Student: The target is cytidine deaminase from Francisella: MTQKQDQQLIEYAKEAFNNAYAPFSGFKVGAALLMKDGNIINSANIETSILGLSVCAERNAIFYAYSQGYRKDDIVKIAVVADTEKAISPCGACRQIMSEHLNLDCPIILTNMSDTDRLDTNTKELLPYIFSL
The starting binder is a nanobody: EVQLVESGGGLVQPGGSLRLSCAASGRTFSKYAVGWFRQAPGKGRELVASINPGGDLTYYPDSVEGRFTISRDNAKRMVYLQMNSLRAEDTAVYYCAATQPGTGGPRTYYWGQGTQVTVSS

Modelled complex:
Amino acid sequence: MTQKQDQQLIEYAKEAFNNAYAPFSGFKVGAALLMKDGNIINSANIETSILGLSVCAERNAIFYAYSQGYRKDDIVKIAVVADTEKAISPCGACRQIMSEHLNLDCPIILTNMSDTDRLDTNTKELLPYIFSL
Amino acid sequence: EVQLVESGGGLVQPGGSLRLSCAASGRTFSKYAVGWFRQAPGKGRELVASINPGGDLTYYPDSVEGRFTISRDNAKRMVYLQMNSLRAEDTAVYYCAATQPGTGGPRTYYWGQGTQVTVSS
């Protein structure tokens, strides 16, 4: 993917960010997946009052893709955004979800709503020494 | 529901070019992602290019990246595959397919009937 295409995927993640439901923490996250067949799947985080039951944007998007019959080999790239000064840093739970459901070399774009900070990484780099059953 | 018809296949020499067209029927064409797939004799079907509904995101496998270009014109309900630097290994039946995420179940693919591309000296 080109830098222009990366920015378009980021924009789909920002679109999802605007639909986040975060009344408890105020921390909104958007995520977007590009599928090999051309479909875009994007989602935002959804909180409940017991924050451990809340669903991160990455998990929402990935689990919806799986419910549509996609699997890890179908996922080209993911972009994740938040309204932060630095590129978003996914929590450990979100990193575990990505490590289980994305290929190890799957490209991951982490950025912010202002396009002022960005980290291009992959699943393996984001969570070394992963837990597995 | 969408119906698709491919055209533009033919015989071409190695190093040559062809442009395939996929014509769609239906008012909702702009809601579908579209892919080009190919199937060589005795092999499975392989994605070679895809484009999202808006036309601003594309994907190519390594085998064709840099040689194939997908584009779409939603007003004309057309998708194109420009194939350059063709090789004998590109010989296959080429299909366009439209898809979007399903409601309450797996995504659905709508397939054309295919067009033959033969790369031979």
Where does it sit?

Tutor: Numbering each chain sequentially, its CDR2 meets the target's first helix around Tyr12, while CDR3 reaches target Gln68 and Tyr70. Both flank the target's Lys36–Asp37–Gly38 turn. Every structure and outcome here is computed, and none has been checked by experiment.

Student: What does the binder substitution Ala33Pro do?

Tutor: Ala33, in CDR1, rests against target Gly38 and Asn39. Proline is predicted to stabilize the complex, so this design becomes the parent sequence. It touches the same residues, and binder Thr99 gains a hydrogen bond to target Asp37, though CDR3 loses some to Gln68. Proline may stiffen the loop.

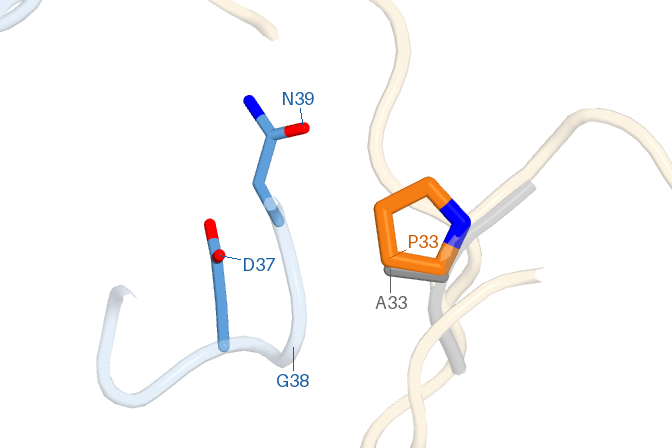
Ala33Pro near Asp37, Gly38 and Asn39, with the old side chain gray, the new orange and target residues blue. These views use one predicted model apiece and draw its polar contacts as dashes; the description keeps to bonds found in a majority of the models.

Student: And Val34Met?

Tutor: Val34, also in CDR1, only grazes target Asp37. Predicted affinity falls, and the parent stays. Methionine is equally peripheral, but binder Ser50, Thr58 and Thr99 lose hydrogen bonds while others form to target Asn39, suggesting an indirect effect.

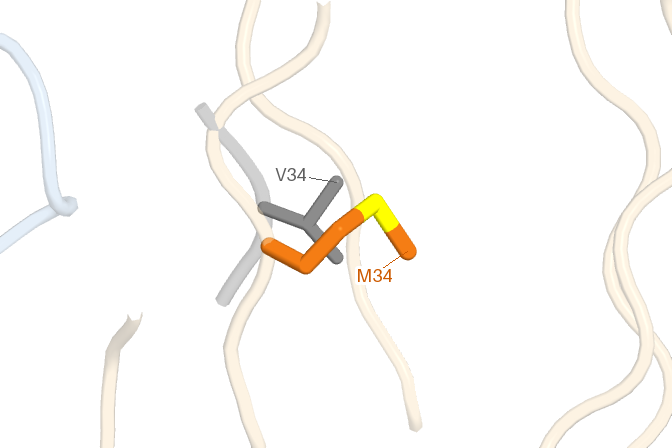
Val34Met, with no target residue close enough to draw.

Student: What about Asp56Asn with Tyr109Met?

Tutor: Asp56, in CDR2, touches target Gln8 and hydrogen-bonds to Tyr12; Tyr109, in CDR3, hydrogen-bonds to target Asp37. The pair is predicted to weaken binding greatly. No reliable pose emerges, so neither substitution can be singled out.

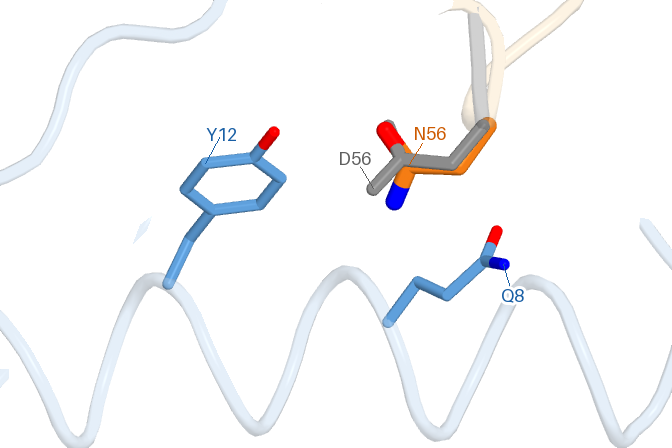
Asp56Asn overlaid on the parent's pose, near Gln8 and Tyr12.

Student: Val34Ser with Asn52His?

Tutor: Val34 lies at the margin, while Asn52, in CDR2, hydrogen-bonds to target Tyr12 and touches Ile40. This design is predicted to bind much more weakly. Histidine keeps those contacts and adds the target's Gly38 backbone, but CDR3 loses backbone bonds to Gln68. Perhaps the larger ring shifts the binder.

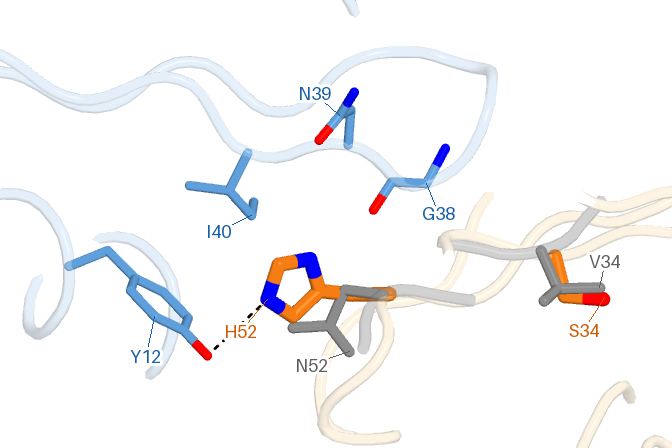
Asn52His and Val34Ser, with Tyr12, Gly38 and Ile40.

Student: How about Ser50Asp with Gly102Ser?

Tutor: Ser50, in CDR2, hydrogen-bonds to the backbone of target Lys36 and Gly38; the backbone of Gly102, in CDR3, bonds to target Gln68. Predicted affinity falls steeply, leaving no dependable pose. A carboxylate beside target Asp37 could be repelled, though Ser102 may also contribute.

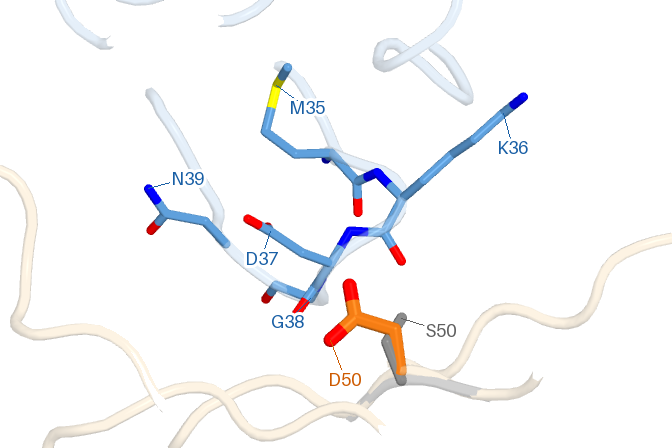
Ser50Asp overlaid on the parent's pose, near Lys36, Asp37 and Gly38.

Student: Pro33Glu with Leu57Asp?

Tutor: Pro33 rests on target Gly38 and Asn39, and Leu57, in CDR2, nestles among target Gln5, Gln8, Leu9, Tyr12 and Ile40. The substitutions are predicted to destabilize the complex severely. The binder moves, with both new residues meeting target Gln3. Charge probably suits Leu57's largely hydrophobic patch poorly.

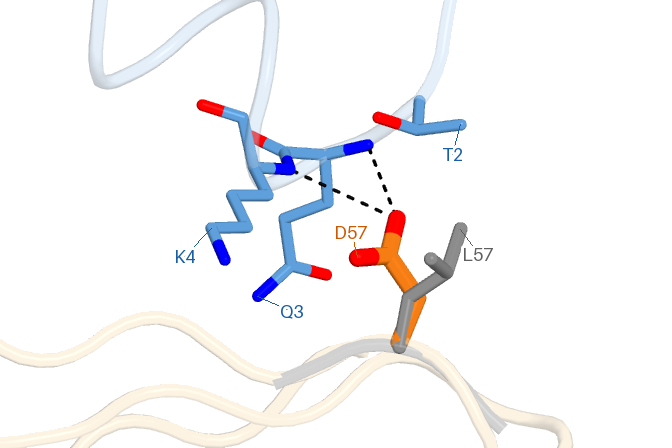
Leu57Asp near Thr2, Gln3 and Lys4, with the old binder overlaid on the new pose.

Student: Gly54Arg with Pro101Leu?

Tutor: Gly54, in CDR2, has no lasting contact, and Pro101, in CDR3, brushes target Tyr64 and Gln68. Together they are predicted to strengthen binding, giving a new parent. Arg54 lies against target Tyr12, hydrogen-bonds to it and forms a salt bridge with Glu15. Leu101 packs against target Asn39 and Gln68. Both longer side chains seem to reach underused surface.

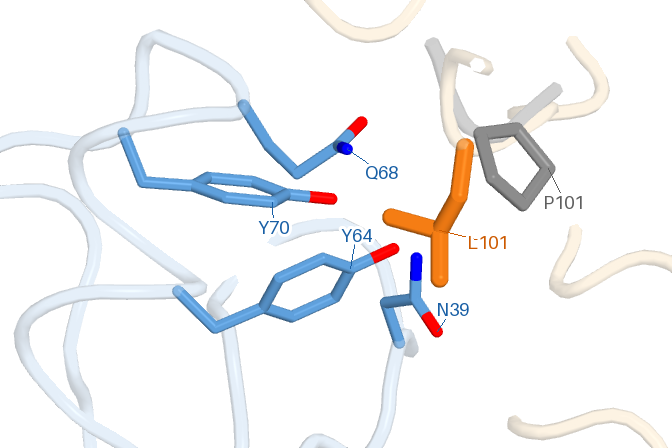
Pro101Leu with Asn39, Tyr64, Gln68 and Tyr70.

Student: Pro106Tyr with Arg107His?

Tutor: In CDR3, Pro106 skims target Ser67, Gln68 and Gly69. Arg107 forms a salt bridge with target Asp37, hydrogen-bonds to Gln68 and Gly69, and touches Tyr70. The pair is predicted to be very harmful. Tyr106 touches Gln68 and His107 keeps its bonds there, but the salt bridge disappears, plausibly because histidine is shorter and mostly neutral.

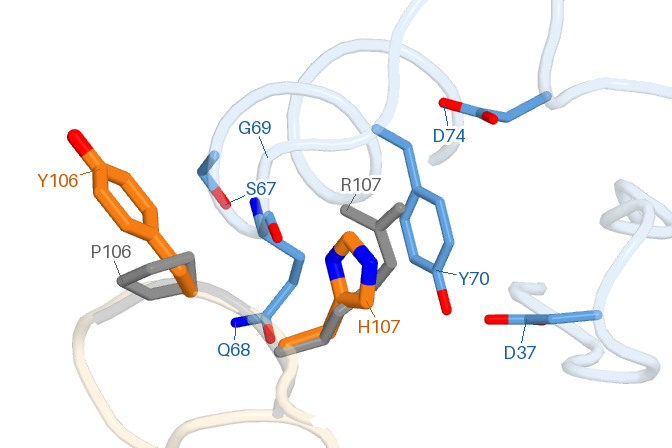
Arg107His and Pro106Tyr, with Asp37, Gln68, Gly69 and Tyr70.

Student: Leu101Ile?

Tutor: Leu101 contacts target Asn39 and Gln68. Isoleucine is predicted to be harmless but no better, so leucine stays. It also reaches target Ile41 and Tyr70, while binder Arg107 and Tyr109 lose some contact. Either branched hydrophobic residue appears to fit.

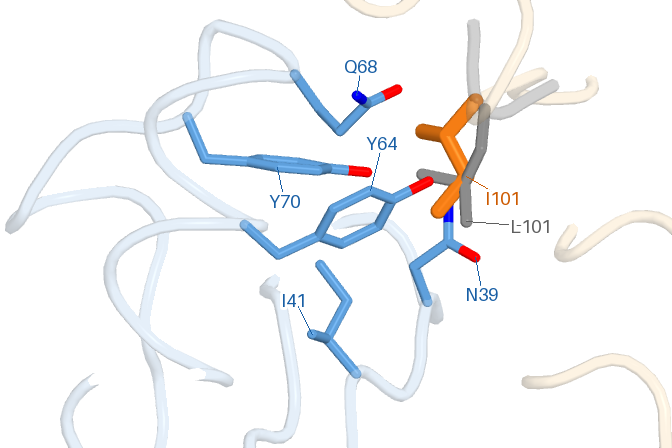
Leu101Ile with Asn39, Ile41, Gln68 and Tyr70.

Student: Asp56Gly with Pro106Ala?

Tutor: Asp56 hydrogen-bonds to target Tyr12, and Pro106 lies loosely by target Gln68. Predicted affinity drops sharply. Gly56 loses that bond, and Ala106 hardly touches Gln68. The missing bond could matter, as could greater flexibility in both loops.

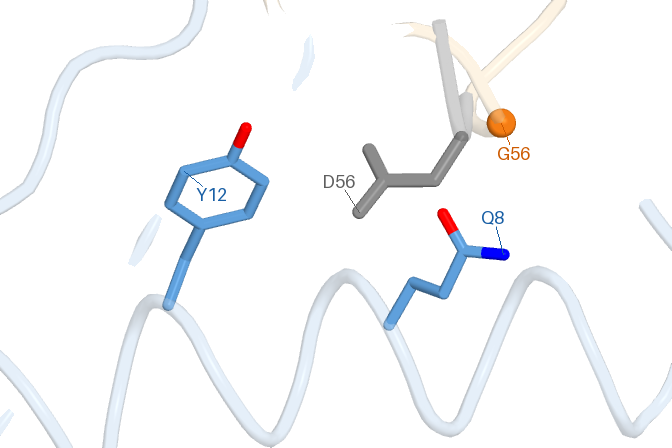
Asp56Gly with Gln8 and Tyr12.

Student: Asp56Tyr with Thr99Lys?

Tutor: Asp56 meets target Gln8 and Tyr12, while Thr99, in CDR3, hydrogen-bonds to target Asp37. The design is predicted to bind far more weakly, with no trustworthy pose. Lysine might seem to suit Asp37, but either larger side chain could crowd the interface.

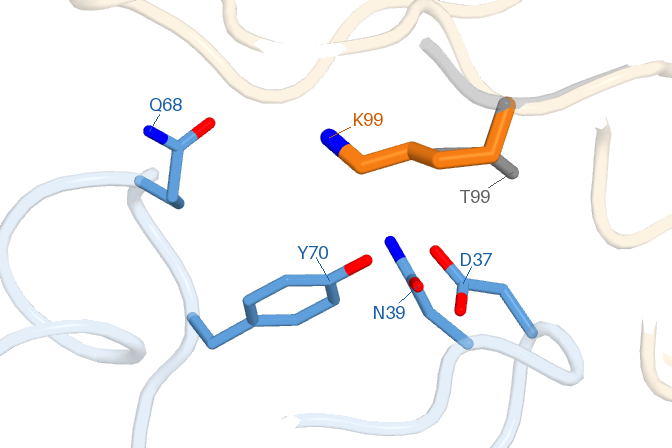
Thr99Lys overlaid on the parent's pose, near Asp37, Asn39 and Gln68.

Student: Tyr59Phe with Tyr109Ala?

Tutor: Tyr59, in CDR2, lies against target Lys36 and Val76; Tyr109 both touches and hydrogen-bonds to target Asp37. These substitutions are predicted to destabilize the complex greatly. Phe59 preserves its contacts, whereas Ala109 loses touch with the target, making it the likelier cause.

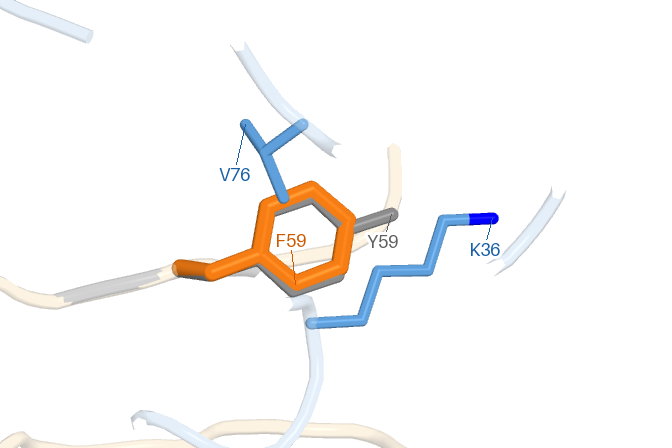
Tyr59Phe with Lys36 and Val76.

Student: Pro33Ala with Leu101Pro?

Tutor: Pro33 touches target Gly38 and Asn39, and Leu101 touches Asn39 and Gln68. Restoring both starting residues is predicted to weaken binding. Ala33 keeps its neighbors, but Pro101 trades Asn39 for Tyr64, and binder Thr99 loses its bond to target Asp37. Leucine's reach may be missed.

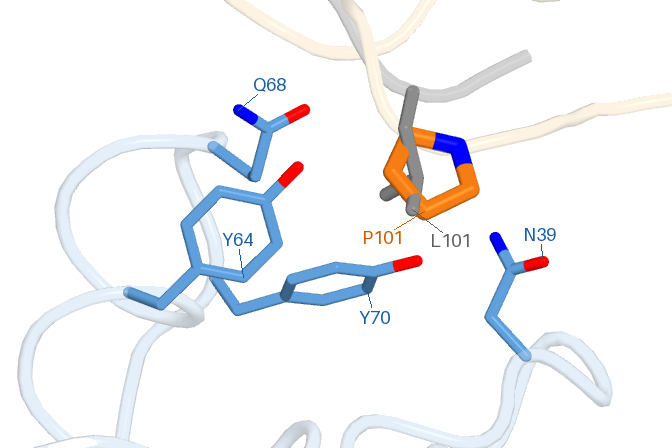
Leu101Pro with Asn39, Tyr64 and Gln68.

Student: Arg54Gly alone?

Tutor: Arg54 engages target Tyr12 and Glu15. Without it, predicted affinity falls. Glycine makes no lasting contact, and this single substitution supports a contribution from arginine itself, probably through its packing and charge pairing.

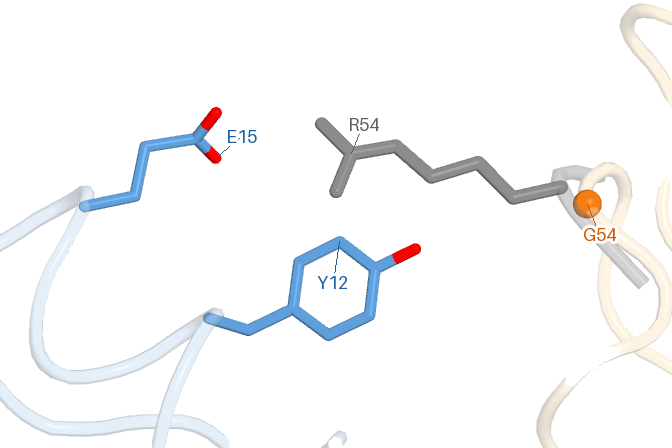
Arg54Gly with Tyr12 and Glu15.

Student: Pro33Ala with Pro53Ser?

Tutor: Pro33 sits on target Gly38 and Asn39, while Pro53, in CDR2, just brushes Gly38. The combination is predicted to be helpful and becomes the parent. Ala33 keeps the same contacts, and Ser53 makes no lasting ones. Binder Asp56 now packs against target Tyr12, Leu101 reaches Ile41, and Thr99 switches its bond from Asp37 to Asn39, though Arg54 loses its bond to Tyr12. The loops may settle better, but neither substitution earns sole credit.

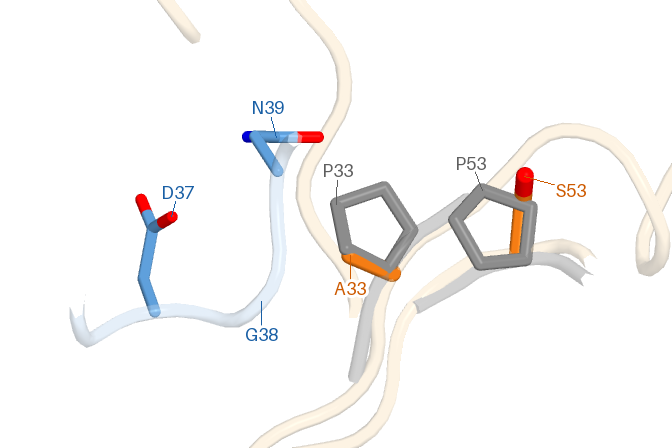
Pro33Ala and Pro53Ser, with Asp37, Gly38 and Asn39.

Student: Arg107His alone?

Tutor: Arg107 links target Asp37 with Gln68, Gly69 and Tyr70. Histidine is predicted to destabilize the complex. It has no stable contact here, and binder Pro106 takes over Gly69 and Tyr70. Both histidine designs lack the salt bridge, suggesting that arginine's length and charge matter.

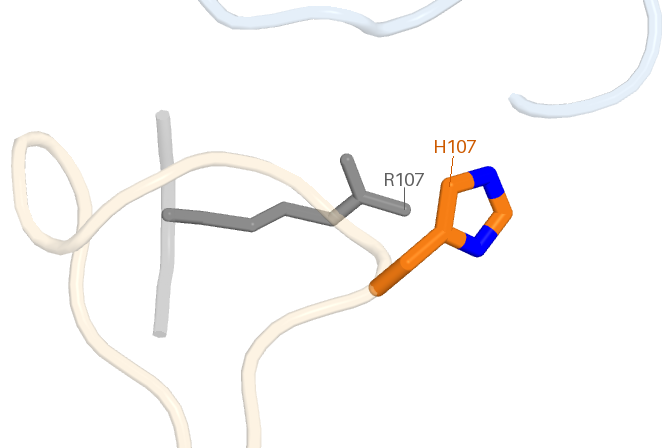
Arg107His, with the old binder overlaid on the new pose and no target residue close enough to draw.

Student: Ser50Val with Tyr109Phe?

Tutor: Ser50 hydrogen-bonds to the backbone of target Lys36 and Gly38, and Tyr109 to Asp37. The design is predicted to bind much more weakly. Val50 packs against the turn without hydrogen bonding, and Phe109 scarcely touches Asp37. Each loses a hydroxyl, which this polar turn probably needs.

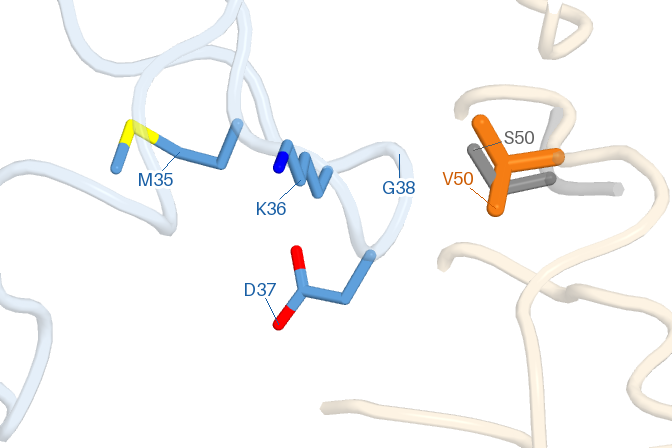
Ser50Val with Lys36, Asp37 and Gly38.

Student: Which design is best overall?

Tutor: The one carrying Pro53Ser, Gly54Arg and Pro101Leu, with Ala33 restored. It has a confidently modelled interface and is predicted to bind much more tightly than the start: EVQLVESGGGLVQPGGSLRLSCAASGRTFSKYAVGWFRQAPGKGRELVASINSRGDLTYYPDSVEGRFTISRDNAKRMVYLQMNSLRAEDTAVYYCAATQLGTGGPRTYYWGQGTQVTVSS

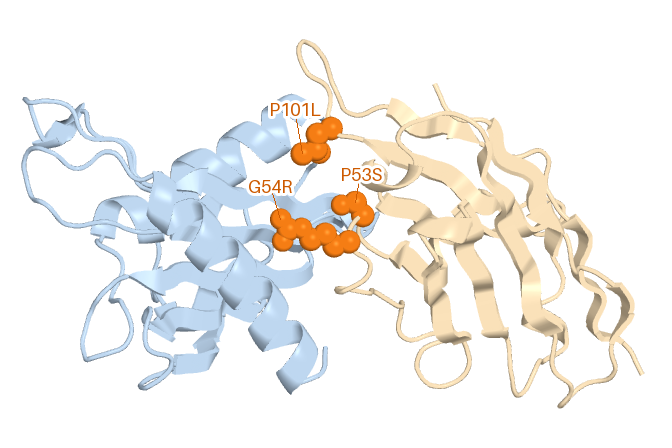
The final complex, with the target pale blue, the binder pale orange and side chains differing from the start as orange spheres.

Student: So what does this target want?

Tutor: Around the target's Asp37 turn, the predictions favor hydroxyls at binder Ser50 and Tyr109, plus the long, positive Arg107. Along the target's first helix, they favor hydrophobic Leu57, small hydrogen-bonding Asn52 and Asp56, and Arg54 reaching Glu15. Binder position 101 suits leucine or isoleucine near target Asn39 and Gln68.

They disfavor losing either arginine and, less certainly, enlarging binder Val34. Evidence from paired substitutions also argues against removing those hydroxyls, placing acids at binder positions 50 or 57, and replacing Asp56.